Client: This site on a fimbrial protein from Enterobacteriaceae is mostly strands, with acidic side chains scattered among hydrophobic ones. How does a nanobody grip such a mixed surface?

Target: MFRPMPGETIEVDLGDVFAANFRVVGHKPLGARTAELAIPVRCNTGNAGLVNVNLSLTATTDPSYPQAIKTSRPGVGVVVTDSQNNIISPAGGTLPLSIPDDADSIARMNVYPVSTTGVPPETGRFEATATVRINFD

Starting nanobody: QVQLVETGGGLVQAGGSLRLSCATSGFTFDDYIKGWYRQAPGKERELVASIQNGGIRIYADSVKGRFTISRDNAKNTISLEMNSLKPDDTAVYYCNIRYIRDPSYSNWGQGTQVTVSS

Computed backbone of the complex, before any changes:
């Protein structure tokens, strides 16, 4: 197994957004950007063909909106989705992948901020941290 | 033709600092995941840190808080600041780029040795 992912910390800086736009719980505020998270993945099982793996996401969830990762900024959470905008729960949600054996691949997710309370947060920078693991089977 | 040249390795005492640099050419810098990997004798190559467009940085838990990855798009360089170095950080460090839309397109540098003595 080359390039294992035993647990990695992801820092995301989504820039500044107007705090006043954090008005609807669970929604990306107007003007906020969605970032693409691309994680290199490589597995070698010794078989030809595709390998089925699960990428699991674990982070401290937001207490008011548990589908979001808690950030350094109260009232701001971070949502992670697959490429079809399905939320990957930060409480151990998974992204299933079929990747070629013994080949470099990329797991792709979308990341964006959301309001967790519907009350505008303080203006400023925020960060979120999550652990990502590859699980076989 | 893509070329990656690592510099900045060497011998350092525990607790010391080093800065690795990777000069890159031959590709559109923003379309690639850029990273540093390391391989110690008898171990698998492991990710140390990566950086990609959108302000996303990834660090191995073993280096978080001690190492910082950065990029300079004008100079096409990727840097790794390594502080509070430990003997366990001893390894060959490799610069890597990987095309975000087709990961089979990737390139590795030749590696630079980092040795941390007690």
């Amino acid at each position: 197994m080359f390039r294992p992912m035993p647990g990695e910390t992801i820092e995301v800086d989504l820039g500044d957004v107007f705090a006043a736009n954090f008005r609807v719980v669970g929604h990306k505020p107007l003007g906020a950007r969605t970032a693409e998270l691309a994680i290199p993945v490589r597995c070698n099982t010794g078989n030809a063909g595709l390998v089925n793996v699960n990428l699991s996401l674990t982070a401290t969830t937001d207490p008011s909106y548990p589908q979001a990762i808690k950030t350094s900024r109260p009232g701001v959470g971070v949502v992670v989705t697959d490429s079809q905008n399905n939320i990957i729960s930060p409480a151990g949600g998974t992204l299933p992948l079929s990747i070629p054996d013994d080949a470099d691949s990329i797991a792709r997710m979308n990341v964006y901020p959301v309001s967790t309370t519907g009350v505008p947060p303080e203006t400023g920078r925020f960060e979120a941290t999550a652990t990502v693991r590859i699980n076989f089977d | 033709q893509v070329q990656l040249v690592e510099t900045g390795g060497g011998l350092v005492q525990a607790g010391g600092s080093l800065r690795l640099s990777c000069a890159t050419s031959g590709f559109t810098f923003d379309d690639y995941i850029k990273g540093w990997y390391r391989q110690a004798p008898g171990k698998e190559r492991e990710l140390v840190a990566s950086i990609q467009n959108g302000g996303i940085r990834i660090y191995a838990d073993s280096v978080k808080g001690r190492f910082t990855i950065s990029r300079d798009n004008a100079k096409n360089t990727i840097s790794l600041e390594m502080n509070s170095l430990k003997p366990d950080d001893t390894a060959v460090y490799y610069c890597n780029i990987r095309y975000i839309r087709d990961p089979s397109y990737s390139n590795w540098g030749q590696g630079t040795q980092v040795t941390v003595s007690s």

Consultant: Strands offer backbone hydrogen bonds, while side chains must suit both charged and greasy neighbours. Every structure and outcome here is computed, not measured. Numbering is sequential along each chain, with no antibody scheme, and swaps are always in the binder.

Client: The first trial pairs K34T with Q52E. K34 has no steady contact, while Q52 hydrogen-bonds to the target's backbone at E36 and A38. How does it compare with the start?

Consultant: It probably underperforms by far, with no reliable pose. Glutamate cannot donate hydrogen bonds as glutamine does, which may be the cause, though K34T also changes.

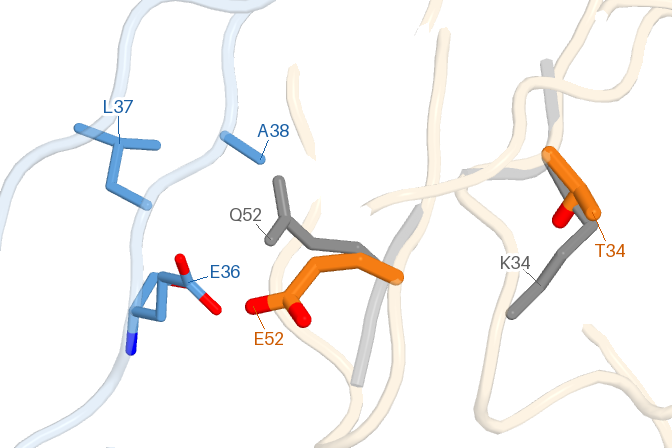
Q52E and K34T overlaid on the earlier pose by target E36, L37 and A38, with old side chains gray, new ones orange and target residues blue. In every panel, a dashed line is a polar contact in that particular model; some don't hold up in repeat predictions, and the text doesn't count them.

Client: Is complex formation favoured by Y59F with S104Y? Y59 pairs backbones with target T9 and rests against E11; binder S104 has no lasting contact.

Consultant: Neither favoured nor disfavoured, as modelled. F59 keeps both contacts, so the hydroxyl seems dispensable, and Y104 finds no partner. Q52 loses its bond to target E36.

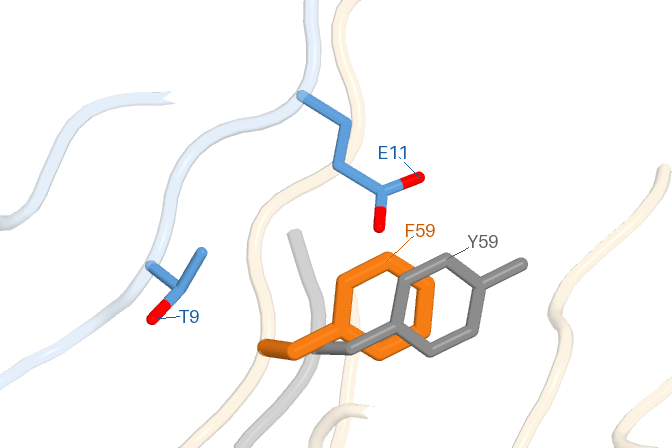
Y59F beside target T9 and E11.

Client: Would K34T with Y99P help or hurt? K34 has no partner, and Y99 only grazes target I106.

Consultant: Neither, really, in the prediction. Neither new residue holds the target, and contacts elsewhere shift. Since K34T is tolerated here, Q52E becomes the likelier cause of the earlier failure.

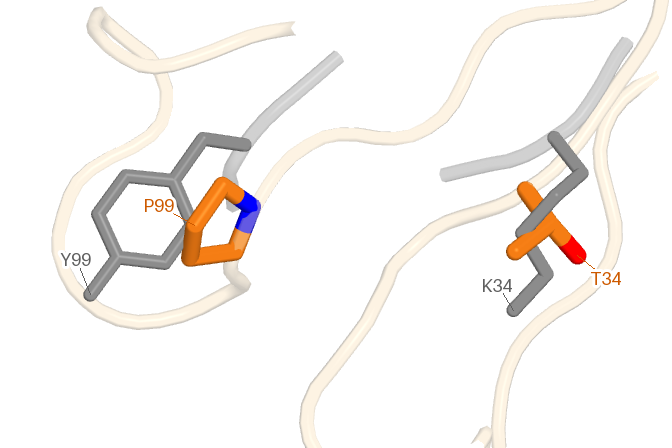
Y99P and K34T, with no target residue close enough to draw.

Client: Would G54K with I58E make the binder better? G54's backbone bonds to target R33, and I58 lies against target E8 and I39.

Consultant: Probably not; it looks much worse, with no credible complex. E58 might repel target E8, or the CDR2 loop may need glycine's flexibility at 54.

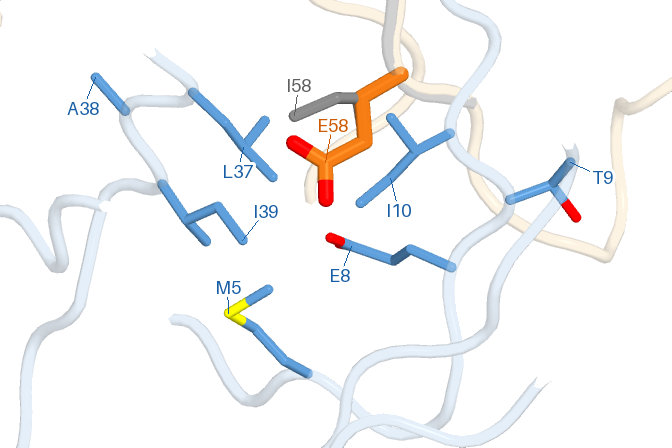
I58E overlaid on the earlier pose near target E8, I10 and I39.

Client: Does it bind better with I58G and Y59H? I58 contacts target E8 and I39, and Y59 contacts T9 and E11.

Consultant: Yes, better by prediction, and this becomes the current lead. G58 only brushes target E8, T9 and I10, while H59 keeps the backbone bond to T9. Binder R98 gains target P40. Less bulk may let the strands settle together, but neither swap is isolated.

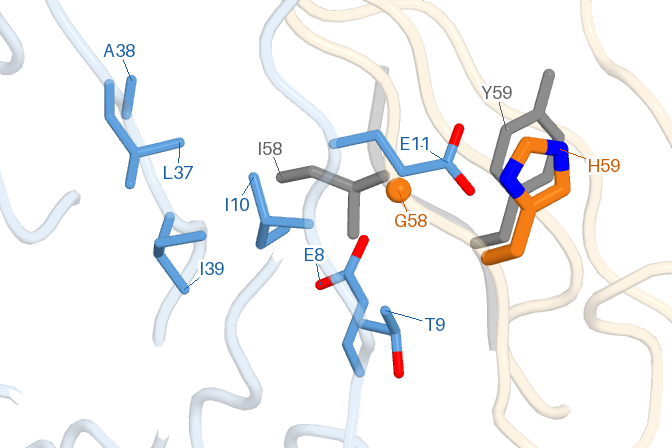
I58G and Y59H along target E8, T9, I10 and E11.

Client: How does R57M with Y99I compare with the current lead? R57 now has both a backbone bond and a salt bridge to target E11; Y99 skims target I106.

Consultant: It probably falls far short, with no dependable pose. Methionine cannot form the salt bridge, a plausible cause, although Y99I may contribute.

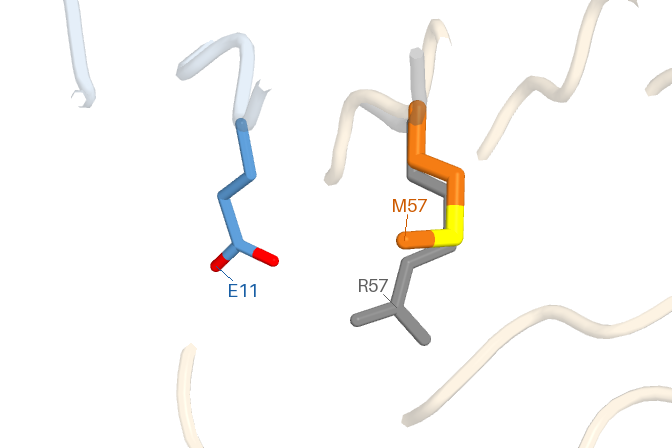
R57M overlaid on the earlier pose beside target E11.

Client: Do H59D and R101N favour the complex? H59 pairs with target T9's backbone, and R101 lightly touches target R108.

Consultant: They strongly disfavour it in the model, leaving no convincing pose. Aspartate near target E8 and E11 could be repelled, but R101N may share the blame.

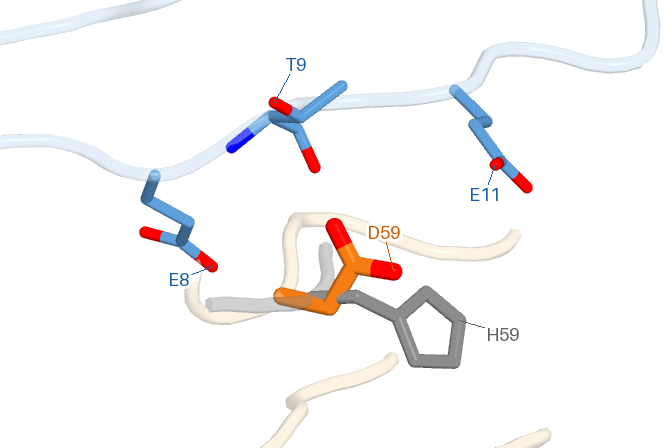
H59D overlaid on the earlier pose by target E8, T9 and E11.

Client: Would I33V with R101F help or hurt? I33 sits against target A38 and P40, while R101 just reaches target R108.

Consultant: Hurt, badly; no reliable complex is predicted. Valine may be too short for that patch. Both variants replacing R101 also fail, which its slight contact doesn't explain.

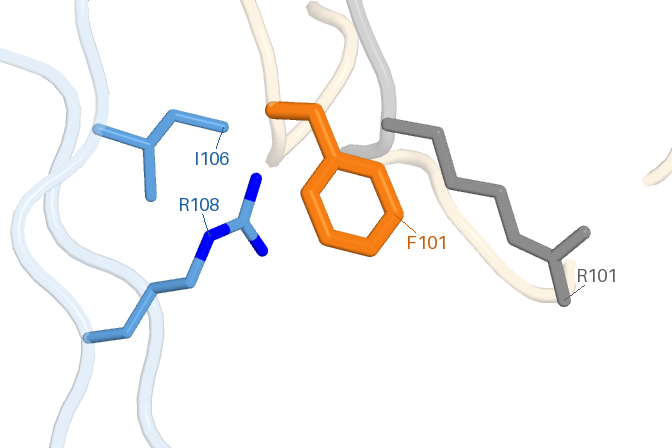
R101F overlaid on the earlier pose near target I106 and R108.

Client: Would G58Y with Y99Q improve things? G58 brushes target E8, T9 and I10, and Y99 grazes I106.

Consultant: Probably not; it looks far worse, and the pose is uncertain. A large ring may crowd the paired strands, though the original isoleucine fits and Y99Q is not tested alone.

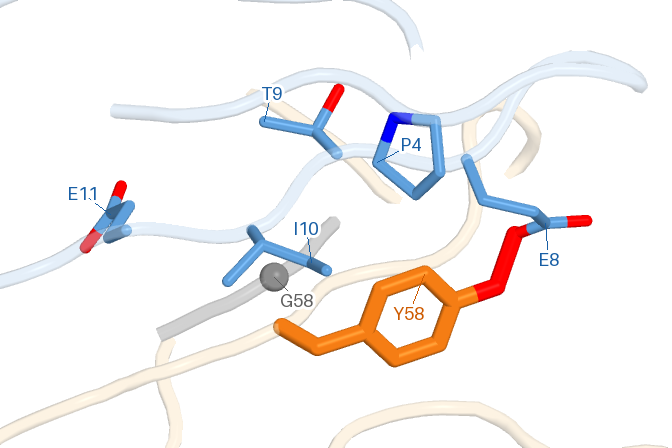
G58Y near target E8, T9 and I10.

Client: Is binding better with H59Y and Y99R? H59 holds target T9's backbone, and Y99 hardly meets I106.

Consultant: No, about the same by prediction. Y59 keeps the backbone bond and regains target E11, while R99 has no steady partner. This hints that I58G mattered more than Y59H, though Y99R clouds the comparison.

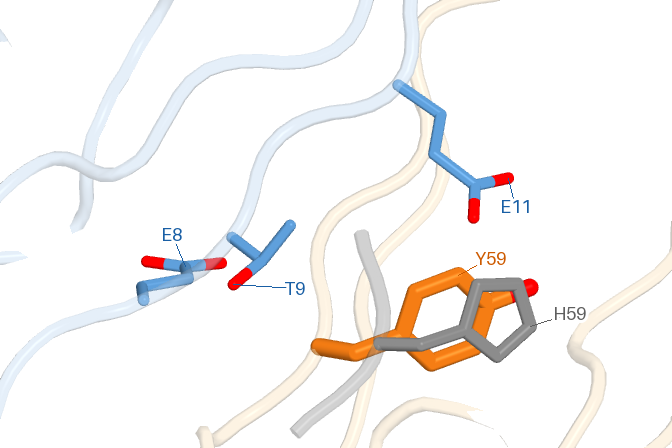
H59Y beside target E8, T9 and E11.

Client: How do N53L and P103L measure up? N53 skims target E36, and P103 nestles against target D104, S105 and I106.

Consultant: They probably underperform the current lead by a wide margin, giving no trustworthy pose. Proline may hold CDR3 in shape for that patch, but N53L could also disturb CDR2.

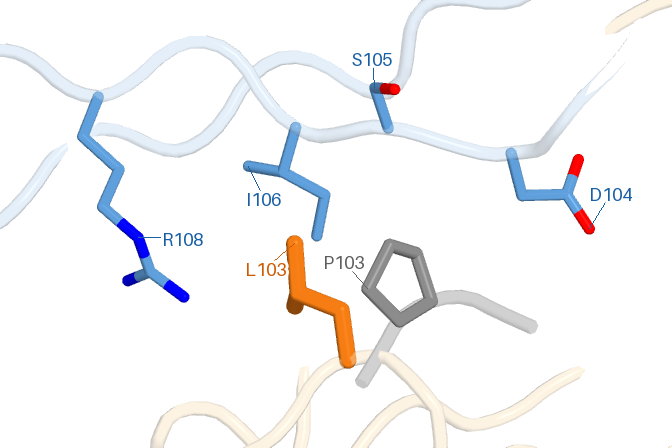
P103L by target D104, S105, I106 and R108.

Client: Is the complex favoured by N53G with R57L? N53 grazes target E36, and R57 has its backbone bond and salt bridge to E11.

Consultant: It is heavily disfavoured in the model, with no settled pose. Losing R57's charge again accompanies failure, although both replacements of N53 do too.

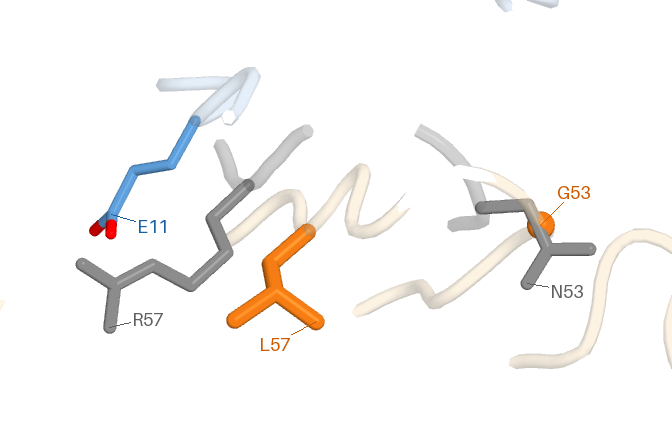
R57L and N53G, with target E11.

Client: Would I100K with Y105N help or hurt? I100's backbone bonds to target R108, and binder Y105 has no steady contact.

Consultant: Help, by prediction, so both enter the current lead. K100 keeps that bond, lies against target A38 and hydrogen-bonds to the backbone of E36. Its long chain and amine seem to suit both jobs. N105 makes no lasting contact, but an indirect effect remains possible.

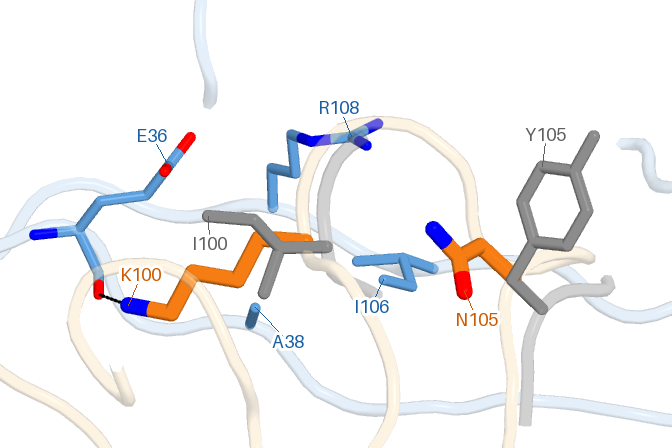
I100K and Y105N, with target E36, A38, I106 and R108.

Client: Would S50N with Q52E make it better? S50 now hydrogen-bonds to target E8, and Q52 touches A38 and bonds to its backbone.

Consultant: Probably not; it looks much worse and lacks a credible pose. This second failure with Q52E suggests a donor is needed there, though asparagine may also crowd position 50.

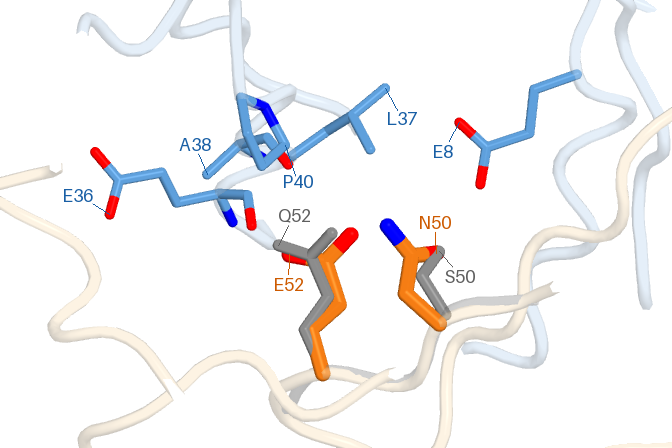
Q52E and S50N overlaid on the earlier pose near target E8, E36 and A38.

Client: Does it bind better with G55A and K100L? G55 pairs backbones with target D13, and K100 engages target E36, A38 and R108.

Consultant: No, far worse by prediction. A55 keeps its bond, but L100 retains only the one to R108. The binder also loses its L47 and S50 contacts with target E8, and R57's salt bridge. The missing amine may matter, yet isoleucine is workable at 100, so strain from alanine is plausible too.

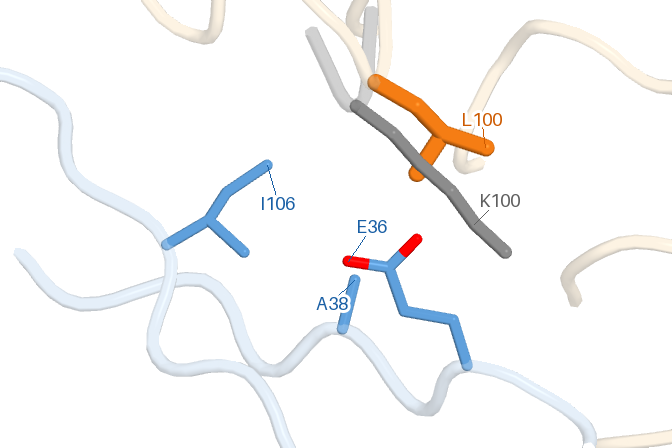
K100L near target E36, A38 and I106.

Client: How does I56F with Y99D compare? I56 rests on target V12 and L37, and Y99 grazes I106.

Consultant: It probably outperforms the current lead, and both swaps are kept. F56 spreads across target I10, V12, A35, E36, L37 and V111, while D99 still only grazes I106. Binder K64 gains a hydrogen bond to target T9. The ring probably covers the hydrophobic patch more fully, though its effect isn't isolated.

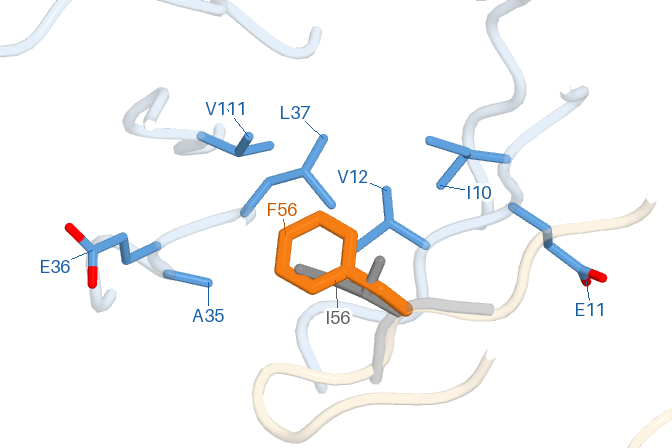
I56F among target I10, V12, A35, E36, L37 and V111.

Client: Which design is best overall?

Consultant: That one, carrying I56F, I58G, Y59H, Y99D, I100K and Y105N. It is predicted to be far better than the start, with a confidently modelled interface.

Final nanobody: QVQLVETGGGLVQAGGSLRLSCATSGFTFDDYIKGWYRQAPGKERELVASIQNGGFRGHADSVKGRFTISRDNAKNTISLEMNSLKPDDTAVYYCNIRDKRDPSNSNWGQGTQVTVSS

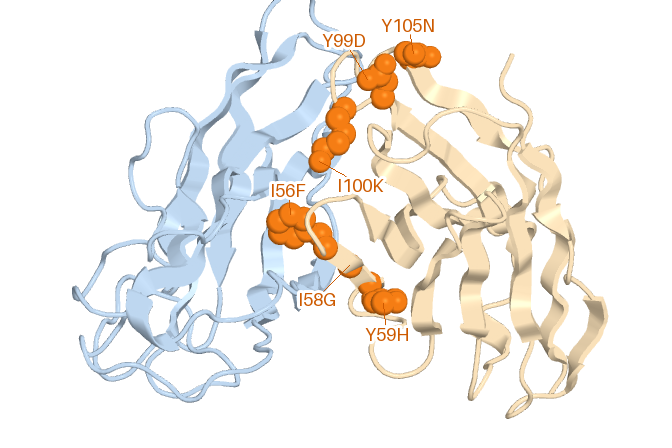
The final complex, with the target pale blue, the binder pale orange and side chains that differ from the start as orange spheres.

Client: So what does this target want?

Consultant: The predictions favour a CDR2 whose backbone at 55, 57 and 59 pairs with target D13, E11 and T9. They favour glycine at 55, an aromatic at 56 over the hydrophobic patch, arginine at 57 for target E11, and little bulk at 58. Position 59 accepts histidine, tyrosine or phenylalanine.

Around that strand, binder S50 and Q52 supply hydrogen bonds, I33 covers target A38 and P40, and D61 and K64 hold target T9, with D61 also bridging to R133. In CDR3, the models favour R98 against target D104, lysine at 100 reaching the backbone of E36, and P103 against D104 to I106. Position 99 accepts quite varied side chains.

They argue against acids at 52, 58 or 59, uncharged replacements at 57, and a large ring at 58. Because the swaps come in pairs, each of these preferences remains an inference.